The starting design was a nanobody of 121 residues, modelled against a 4'-phosphopantetheinyl transferase domain-containing protein from the Dictyosteliaceae. Both chains are numbered sequentially here, with no antibody numbering scheme.

Target: MNKIFGIGNDIVKISRLESSFKRHGDKFLKRAFNEVEISIFKSLNPTASITESIDDNDNSELNNNNNNNNNNNNNNNNRGFEYLAGRWAAKESIYKAIGNQDRSKLNFQNIQILNESNGRPYVNLLETTESYFKELGINKIHLAISHDTDYAISNVILESNESTKN

Starting nanobody: EVQLVESGGGLVQPGGSLRLSCAASGRFFNALLLGWFRQAPGKGRELVASIGSSDGSKYYPDSVEGRFTISRDNAKRMVYLQMNSLRAEDTAVYYCAALFIDSSSRFPEYWGQGTQVTVSS

Folding the sequences together gives this model.
Amino acid sequence: MNKIFGIGNDIVKISRLESSFKRHGDKFLKRAFNEVEISIFKSLNPTASITESIDDNDNSELNNNNNNNNNNNNNNNNRGFEYLAGRWAAKESIYKAIGNQDRSKLNFQNIQILNESNGRPYVNLLETTESYFKELGINKIHLAISHDTDYAISNVILESNESTKN
Amino acid sequence: EVQLVESGGGLVQPGGSLRLSCAASGRFFNALLLGWFRQAPGKGRELVASIGSSDGSKYYPDSVEGRFTISRDNAKRMVYLQMNSLRAEDTAVYYCAALFIDSSSRFPEYWGQGTQVTVSS
């Protein structure tokens, strides 16, 4: 008999994700996304693929002043950020769904988000994160992602087939 | 169903070349993104080349740039991956894949069955 291990959700503002990428470049991406997600993003938004961190000074709030005046989430270049925002929300939703477990064992780069042919997203766990979920007894991850305008939202339900007593 | 059919895999020595082909029938030829992915045993999938449907723009990750070339033939509805200067680390199953976006802003993915490329001396 399957039981609900946990539930999580998250909402991501797509334009703020885009701003973070413009400030930090690939360094931002490598913190949370695996190589396949980064490569798909760069394929969807090829003009963004060369951005690197410009300096070591962290002046983010002061430096964003006029850099985004021609971009919006509905333009031909924003499909990449829409794609990433859904993945970010999904990973955050999974992180929240595991509750008070040891967060150091959860590696976002090992949470690969893929899609079925009907568009339904699903989770492919890799490496130590896969082992960690098996240790917790989690055997199903249910994922939904929606987008509207400048937002992506994700919902996650984790199932286990183990009876948990205190 | 199977709408992406790969061919051209095989065994090759380091420094050699292979050309992979993908027949992309019907609507799959006009996907948002057509590309080649690879997966070595025990590893996640990696994009190695893509071509956009609207402007024909191409993308290669650093690991293969300068060695791999993607192209498409609209008349034959074929996508090709030319792989030159092959290395042992290029050994993997190679997949042709198509990525869409639907009216609900989902990203449907379609994958071929894969073709094995083995680079060994």

The nanobody covered a target helix carrying Val36, Ser39, Ile40, Ser43 and Leu44, using Leu32 and Leu33 of CDR1, Ser50 and Tyr59 of CDR2, framework residues Phe37 and Leu47, and Leu99 of CDR3. The rest of CDR3 reached the target's Arg79, Glu82, Tyr83 and His147 and ran beside its strand and loop from Leu114 to Gly119. All structures and effects described here were computed, and none was confirmed by experiment. Each variant was built on, and compared with, the best design so far, called the reference.

Next to the starting design, the L99F/E109A variant was predicted to bind the target better. Leu99 had touched the target's Leu44, whereas the larger phenylalanine lay against Val36 and Ile40, a nonpolar patch suited to an aromatic ring. Ala109 gave up the glutamate's contact with Leu114 and hydrogen bond to Asn115, but its backbone paired with Ser117 as well as Glu116. Either mutation could have supplied the gain, and both entered the reference.

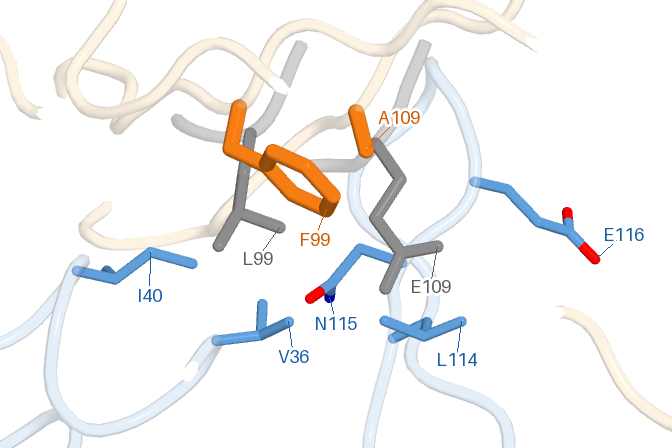
L99F/E109A near target Val36, Ile40 and Leu114 to Glu116, with the old binder laid onto the new pose, old side chains gray, new ones orange and target residues blue. These views use one predicted model apiece and draw its polar contacts as dashes; only those that persist from model to model count as bonds in the text.

The F107W/Y110T variant showed poorer predicted binding. In CDR3, tryptophan kept the phenylalanine's contact with target Tyr83 and added Leu44, Glu82 and His147, but lost a backbone hydrogen bond to Asn115. Thr110 let go of Ser117, as did the binder's Pro108. The wider reach of the indole apparently did not repay this loosening along the strand and loop.

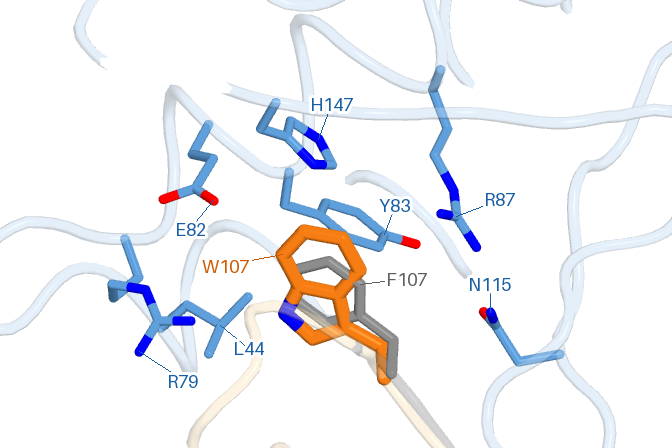
F107W among target Leu44, Glu82, Tyr83, Asn115 and His147.

For the binder carrying I101Y/F107V, the modelled association was strongly disfavored relative to the reference. No reliable pose emerged, so the cause could only be inferred. Ile101 of CDR3 had rested against target Leu44 and Arg79, where tyrosine may have been too bulky, while valine may have been too short to reach Tyr83 from position 107.

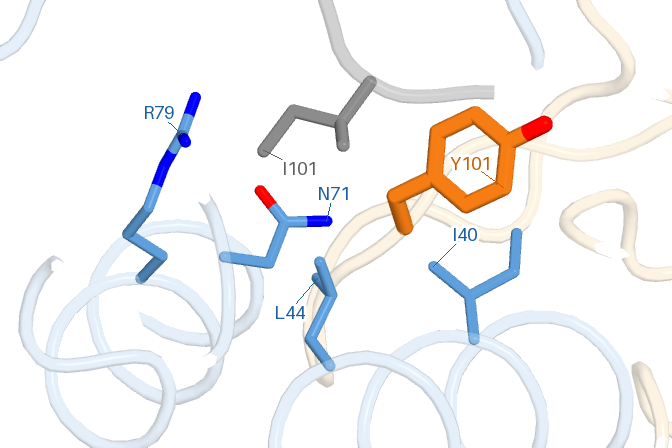
I101Y, laid onto the earlier pose, near target Leu44 and Arg79.

Compared with the reference, L32G/S103D was expected to bind far worse, and its placement was uncertain. Leu32 had covered target Ser43 and Leu44 and made a backbone hydrogen bond to Ser43. Glycine removed that cover and probably made CDR1 more flexible. Ser103 in CDR3 had only grazed Arg79, and any attraction between that arginine and the new aspartate did not rescue the pair.

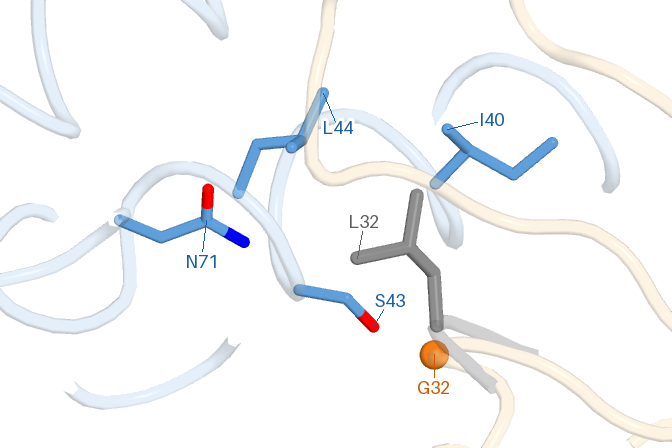
L32G, laid onto the earlier pose, beside target Ile40, Ser43 and Leu44.

The S54M/Y59K variant showed much poorer computed binding, with no dependable pose. Both positions lay in CDR2, Ser54 at the fringe of target Ser43 and Pro46, and Tyr59 against Glu35. Lysine might have complemented that glutamate, but it sacrificed a broad ring, and methionine added bulk at the rim. These few contacts did not explain so large a loss.

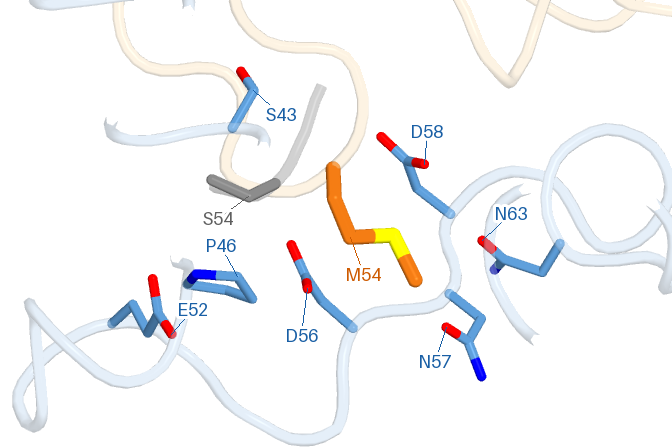
S54M, laid onto the earlier pose, near target Ser43 and Pro46.

With L33F/F99L, association was predicted to be less favorable than with the reference. Leu33 had spanned target Val36, Ser39 and Ile40, but phenylalanine sat farther along the helix, at Ile40 and Ser43. Leucine at 99 lost Val36 and scarcely reached Ile40. The whole binder shifted, gaining hydrogen bonds to Gln112 and Ser43 while its Leu32 lost the backbone bond to Ser43 and its Ile101 left Leu44. Moving the ring from 99 to 33 thus seemed to misalign the neighbouring contacts.

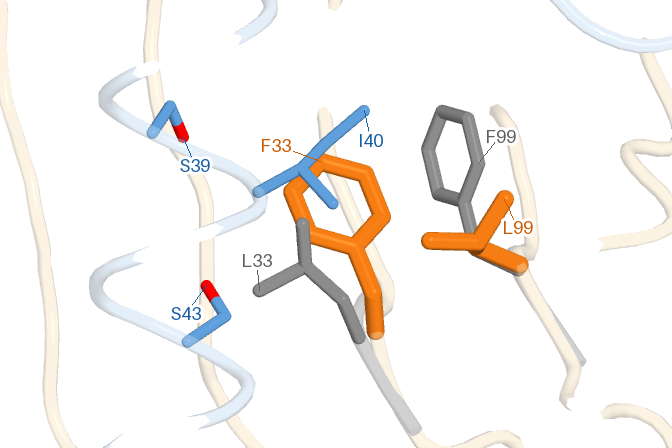
L33F/F99L by target Ser39, Ile40 and Ser43, with the old binder laid onto the new pose.

Next to the reference, the L32G/S105F variant was modelled as binding far worse. It had no trustworthy pose. Phenylalanine could not make the hydrogen bond from Ser105 in CDR3 to target Arg79, and glycine again stripped the side chain from over Leu44. Two large losses sharing L32G cast suspicion on that mutation without isolating it.

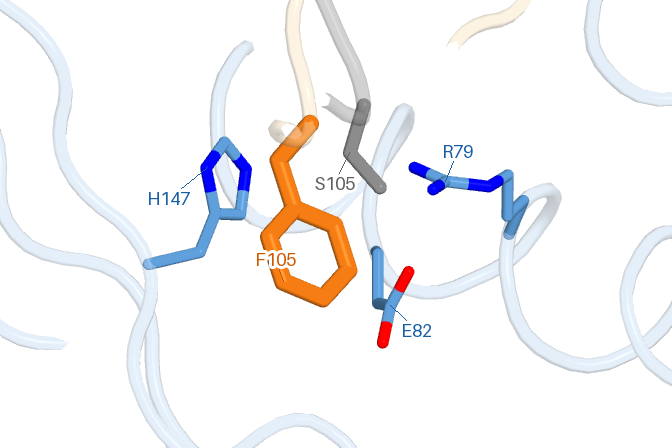
S105F beside target Arg79, Glu82 and His147.

The F29T/L32D variant showed far poorer predicted binding and could not be placed with confidence. Phe29 in CDR1 had made no lasting target contact, although it may have supported the loop. Aspartate at 32 would have set a charge against the target's nonpolar Leu44, a likely cost because a carboxylate gives up its water reluctantly.

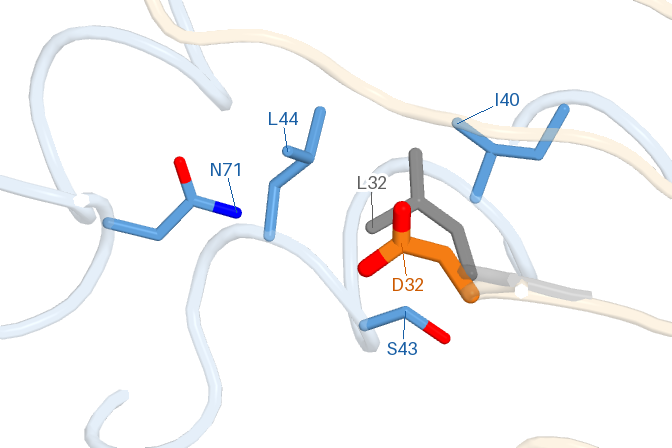
L32D, laid onto the earlier pose, beside target Ile40, Ser43 and Leu44.

For L33Y/S105Q, the computed association was heavily disfavored, and the pose was unresolved. Tyrosine brought a large ring and a hydroxyl to where Leu33 had fitted against target Val36, Ser39 and Ile40, which suggested crowding. Glutamine could still form hydrogen bonds, but its length may not have suited the serine's link to Arg79.

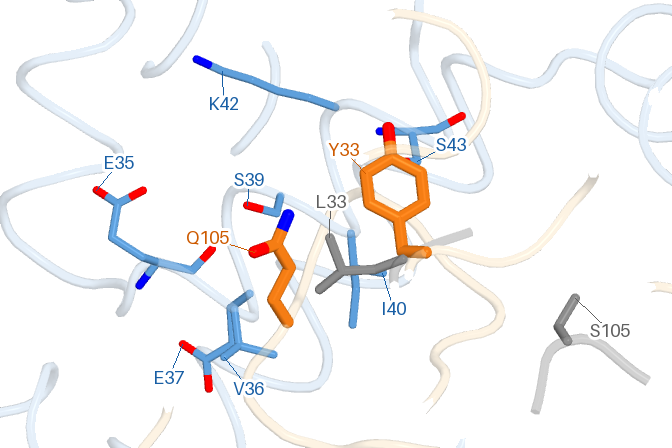
L33Y/S105Q, laid onto the earlier pose, with the target helix from Glu35 to Ser43.

Relative to the reference, G52S/K58T was predicted to bind better. Gly52 in CDR2 had only brushed target Ser43, and serine supplied a hydrogen bond to it, a small polar side chain meeting another. Neither lysine nor threonine at 58 held a target contact. Elsewhere, the binder's Leu33 lost Ile40 and its Phe107 lost the backbone bond to Asn115. The new hydrogen bond was the likeliest benefit, though it was not tested alone, and both mutations were carried forward.

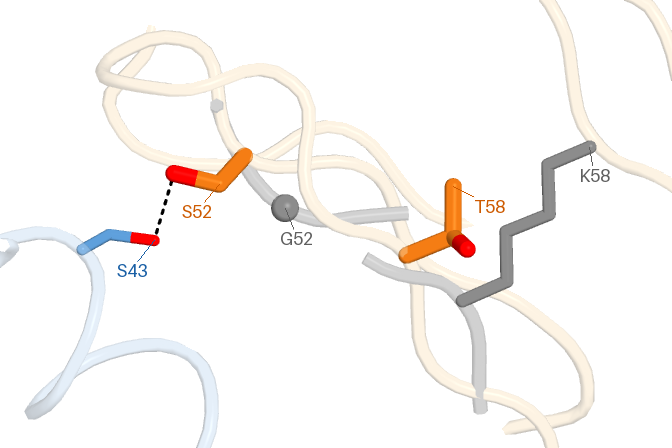
G52S/K58T with target Ser43.

The I101S/F107L variant showed weaker modelled binding than the updated reference. Ser101 made a hydrogen bond to target Arg79 but abandoned Leu44. Leu107 kept Tyr83 and also touched Ile40 and Leu44, while the binder's Leu32 lost its backbone bond to Ser43. The added contacts seemed a poor exchange for a nonpolar side chain at 101 and a ring against Tyr83.

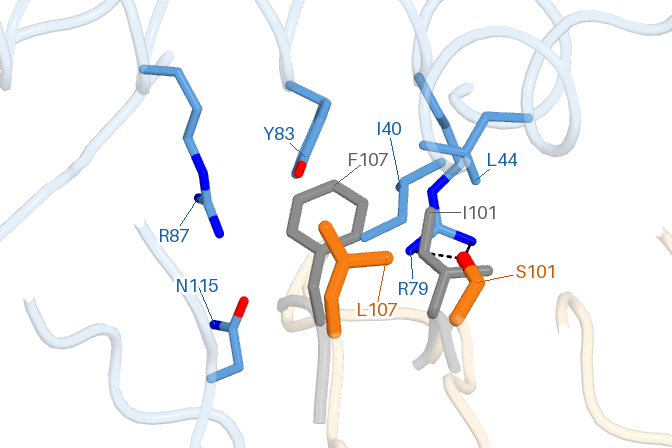
I101S/F107L among target Ile40, Leu44, Arg79 and Tyr83.

For the binder carrying I101V/S105F, predicted association was about on par with the reference. Valine kept target Leu44 but lost Arg79. Ser105 by now only skimmed Arg79, Glu82 and His147, and phenylalanine settled against them. The effects may have cancelled, or both may have been small. Since a ring was tolerated at 105 here, L32G looked more responsible for the loss in L32G/S105F. The reference was unchanged.

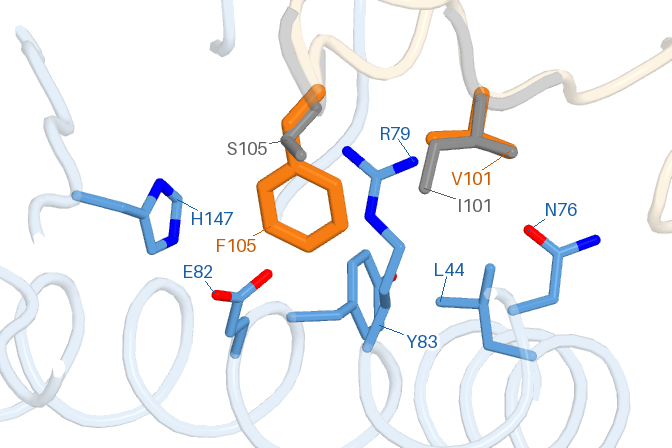
I101V/S105F with target Leu44, Arg79, Glu82 and His147.

Next to the reference, L33H/S105R was expected to bind far worse, and no convincing pose was found. Histidine put a polar ring where Leu33 had met target Ser39, echoing the losses with other rings at 33. Arginine at 105 could have paired with Glu82, but it also risked repulsion from Arg79.

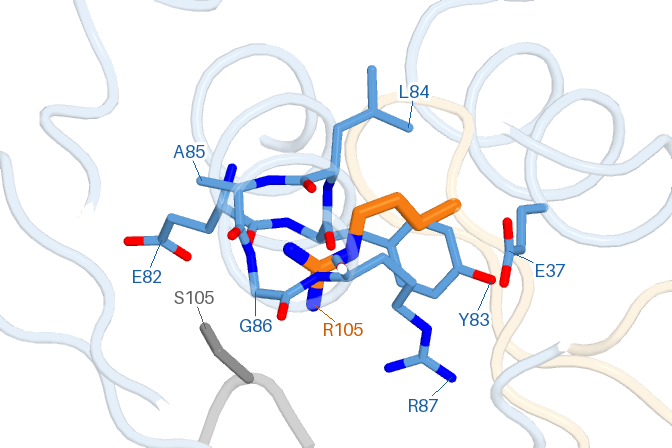
S105R, laid onto the earlier pose, near target Glu82, Tyr83 and Arg87.

The F99E/F107Y variant showed much weaker computed binding and lacked a reliable placement. Glutamate replaced the ring covering target Val36 and Ile40 with a charge, which probably suited that nonpolar patch badly. Tyrosine added only a hydroxyl to the ring beside Tyr83, but its effect could not be separated from the glutamate's.

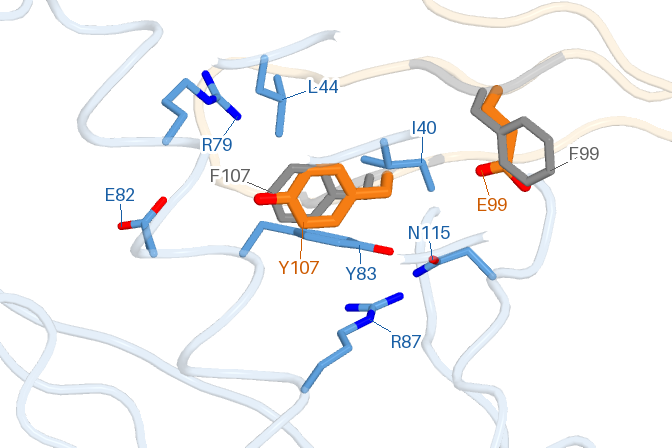
F99E/F107Y with target Ile40, Leu44 and Tyr83.

With L33D/I101W, modelled association was strongly disfavored relative to the reference, and the pose was again uncertain. Aspartate replaced the leucine next to target Ser39, bringing charge close to the helix's nonpolar face. Tryptophan, like tyrosine earlier, may have overfilled the space that Ile101 occupied by Leu44 and Arg79.

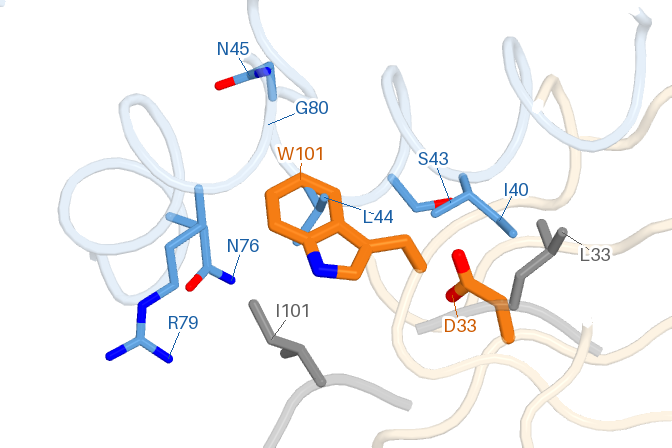
L33D/I101W, laid onto the earlier pose, near target Ile40, Ser43, Leu44 and Arg79.

Compared with the reference, L32V/S104Y was predicted to bind far worse. Valine still touched target Leu44 and lay against Ser43, but the backbone hydrogen bond to Ser43 disappeared. Position 104 in CDR3 had no stable contact as either serine or tyrosine. The binder's Phe99 also slipped from Val36, and its Pro108 from Ser117. A shorter, beta-branched residue at 32 may have altered the seating, but the contacts only partly explained the size of the loss.

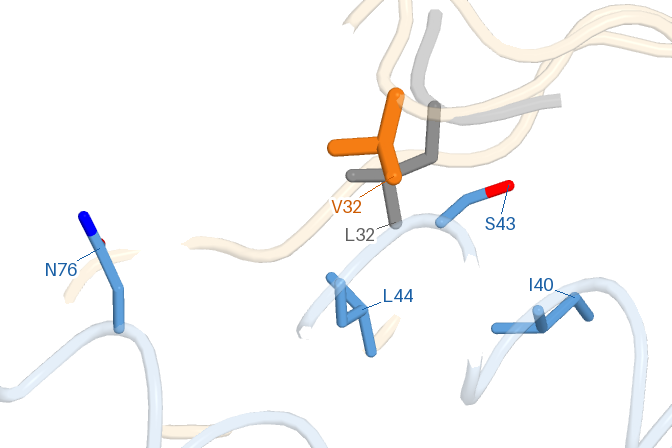
L32V beside target Ile40, Ser43 and Leu44.

The I101V/A109G variant showed better predicted binding. This time valine retained both target Leu44 and Arg79. The backbone at 109, previously paired with Glu116 and Ser117, now paired with Asn115 and Ser117, perhaps helped by glycine's conformational freedom. The binder's Ser50 gained a hydrogen bond to Ser39, although its Leu32 lost the one to Ser43 and its Glu46 approached the like-charged Glu127. Because I101V had been neutral alongside S105F, glycine was the more plausible contributor, without being isolated. Both mutations were kept.

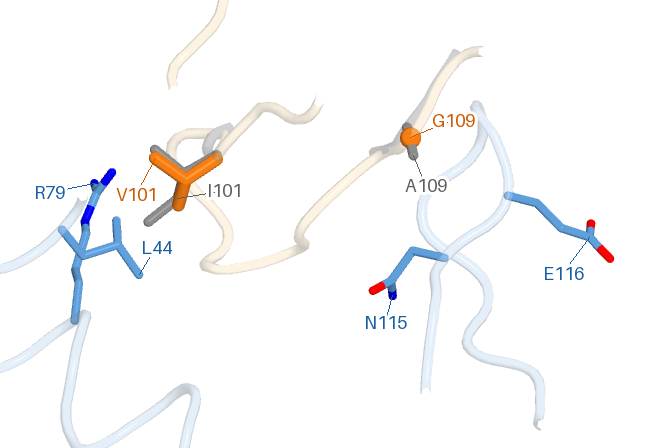
I101V/A109G with target Leu44, Arg79, Asn115 and Glu116.

This variant was the best overall. It differed from the start by G52S/K58T/L99F/I101V/E109G, had a confidently modelled interface, and was predicted to bind far better than the starting nanobody.

Final nanobody: EVQLVESGGGLVQPGGSLRLSCAASGRFFNALLLGWFRQAPGKGRELVASISSSDGSTYYPDSVEGRFTISRDNAKRMVYLQMNSLRAEDTAVYYCAAFFVDSSSRFPGYWGQGTQVTVSS

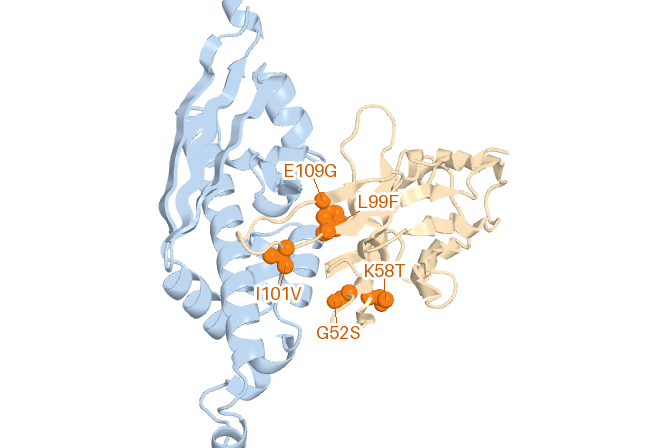
The final complex, with the target pale blue, the binder pale orange and side chains that differ from the start as orange spheres.

The predictions favored well-fitted nonpolar cover for the target's helical surface: Phe99 over Val36 and Ile40, Leu32 and a compact Val101 or Ile101 at Leu44, Leu33 beside Ser39, and Phe107 against Leu44 and Tyr83. Small hydroxyl groups suited the polar sites, with the binder's Ser50 bonding to Ser39 and its Ser52 and Ser54 to Ser43. Along the target's Asn115 to Ser117, the favored arrangement was backbone pairing through a very small residue at 109, flanked by Pro108 and Tyr110. Position 105 accommodated serine or phenylalanine.

Since mutations always came in pairs, the cautions rested on recurring patterns. The predictions disfavored every variant that replaced Leu32, Leu33, Phe99 or Phe107, and the losses were large wherever a carboxylate appeared at 32, 33 or 99, or a bulky ring at 101. Extra contacts alone were a poor guide. The favored designs kept the nonpolar centre covered and used small residues to make hydrogen bonds around it.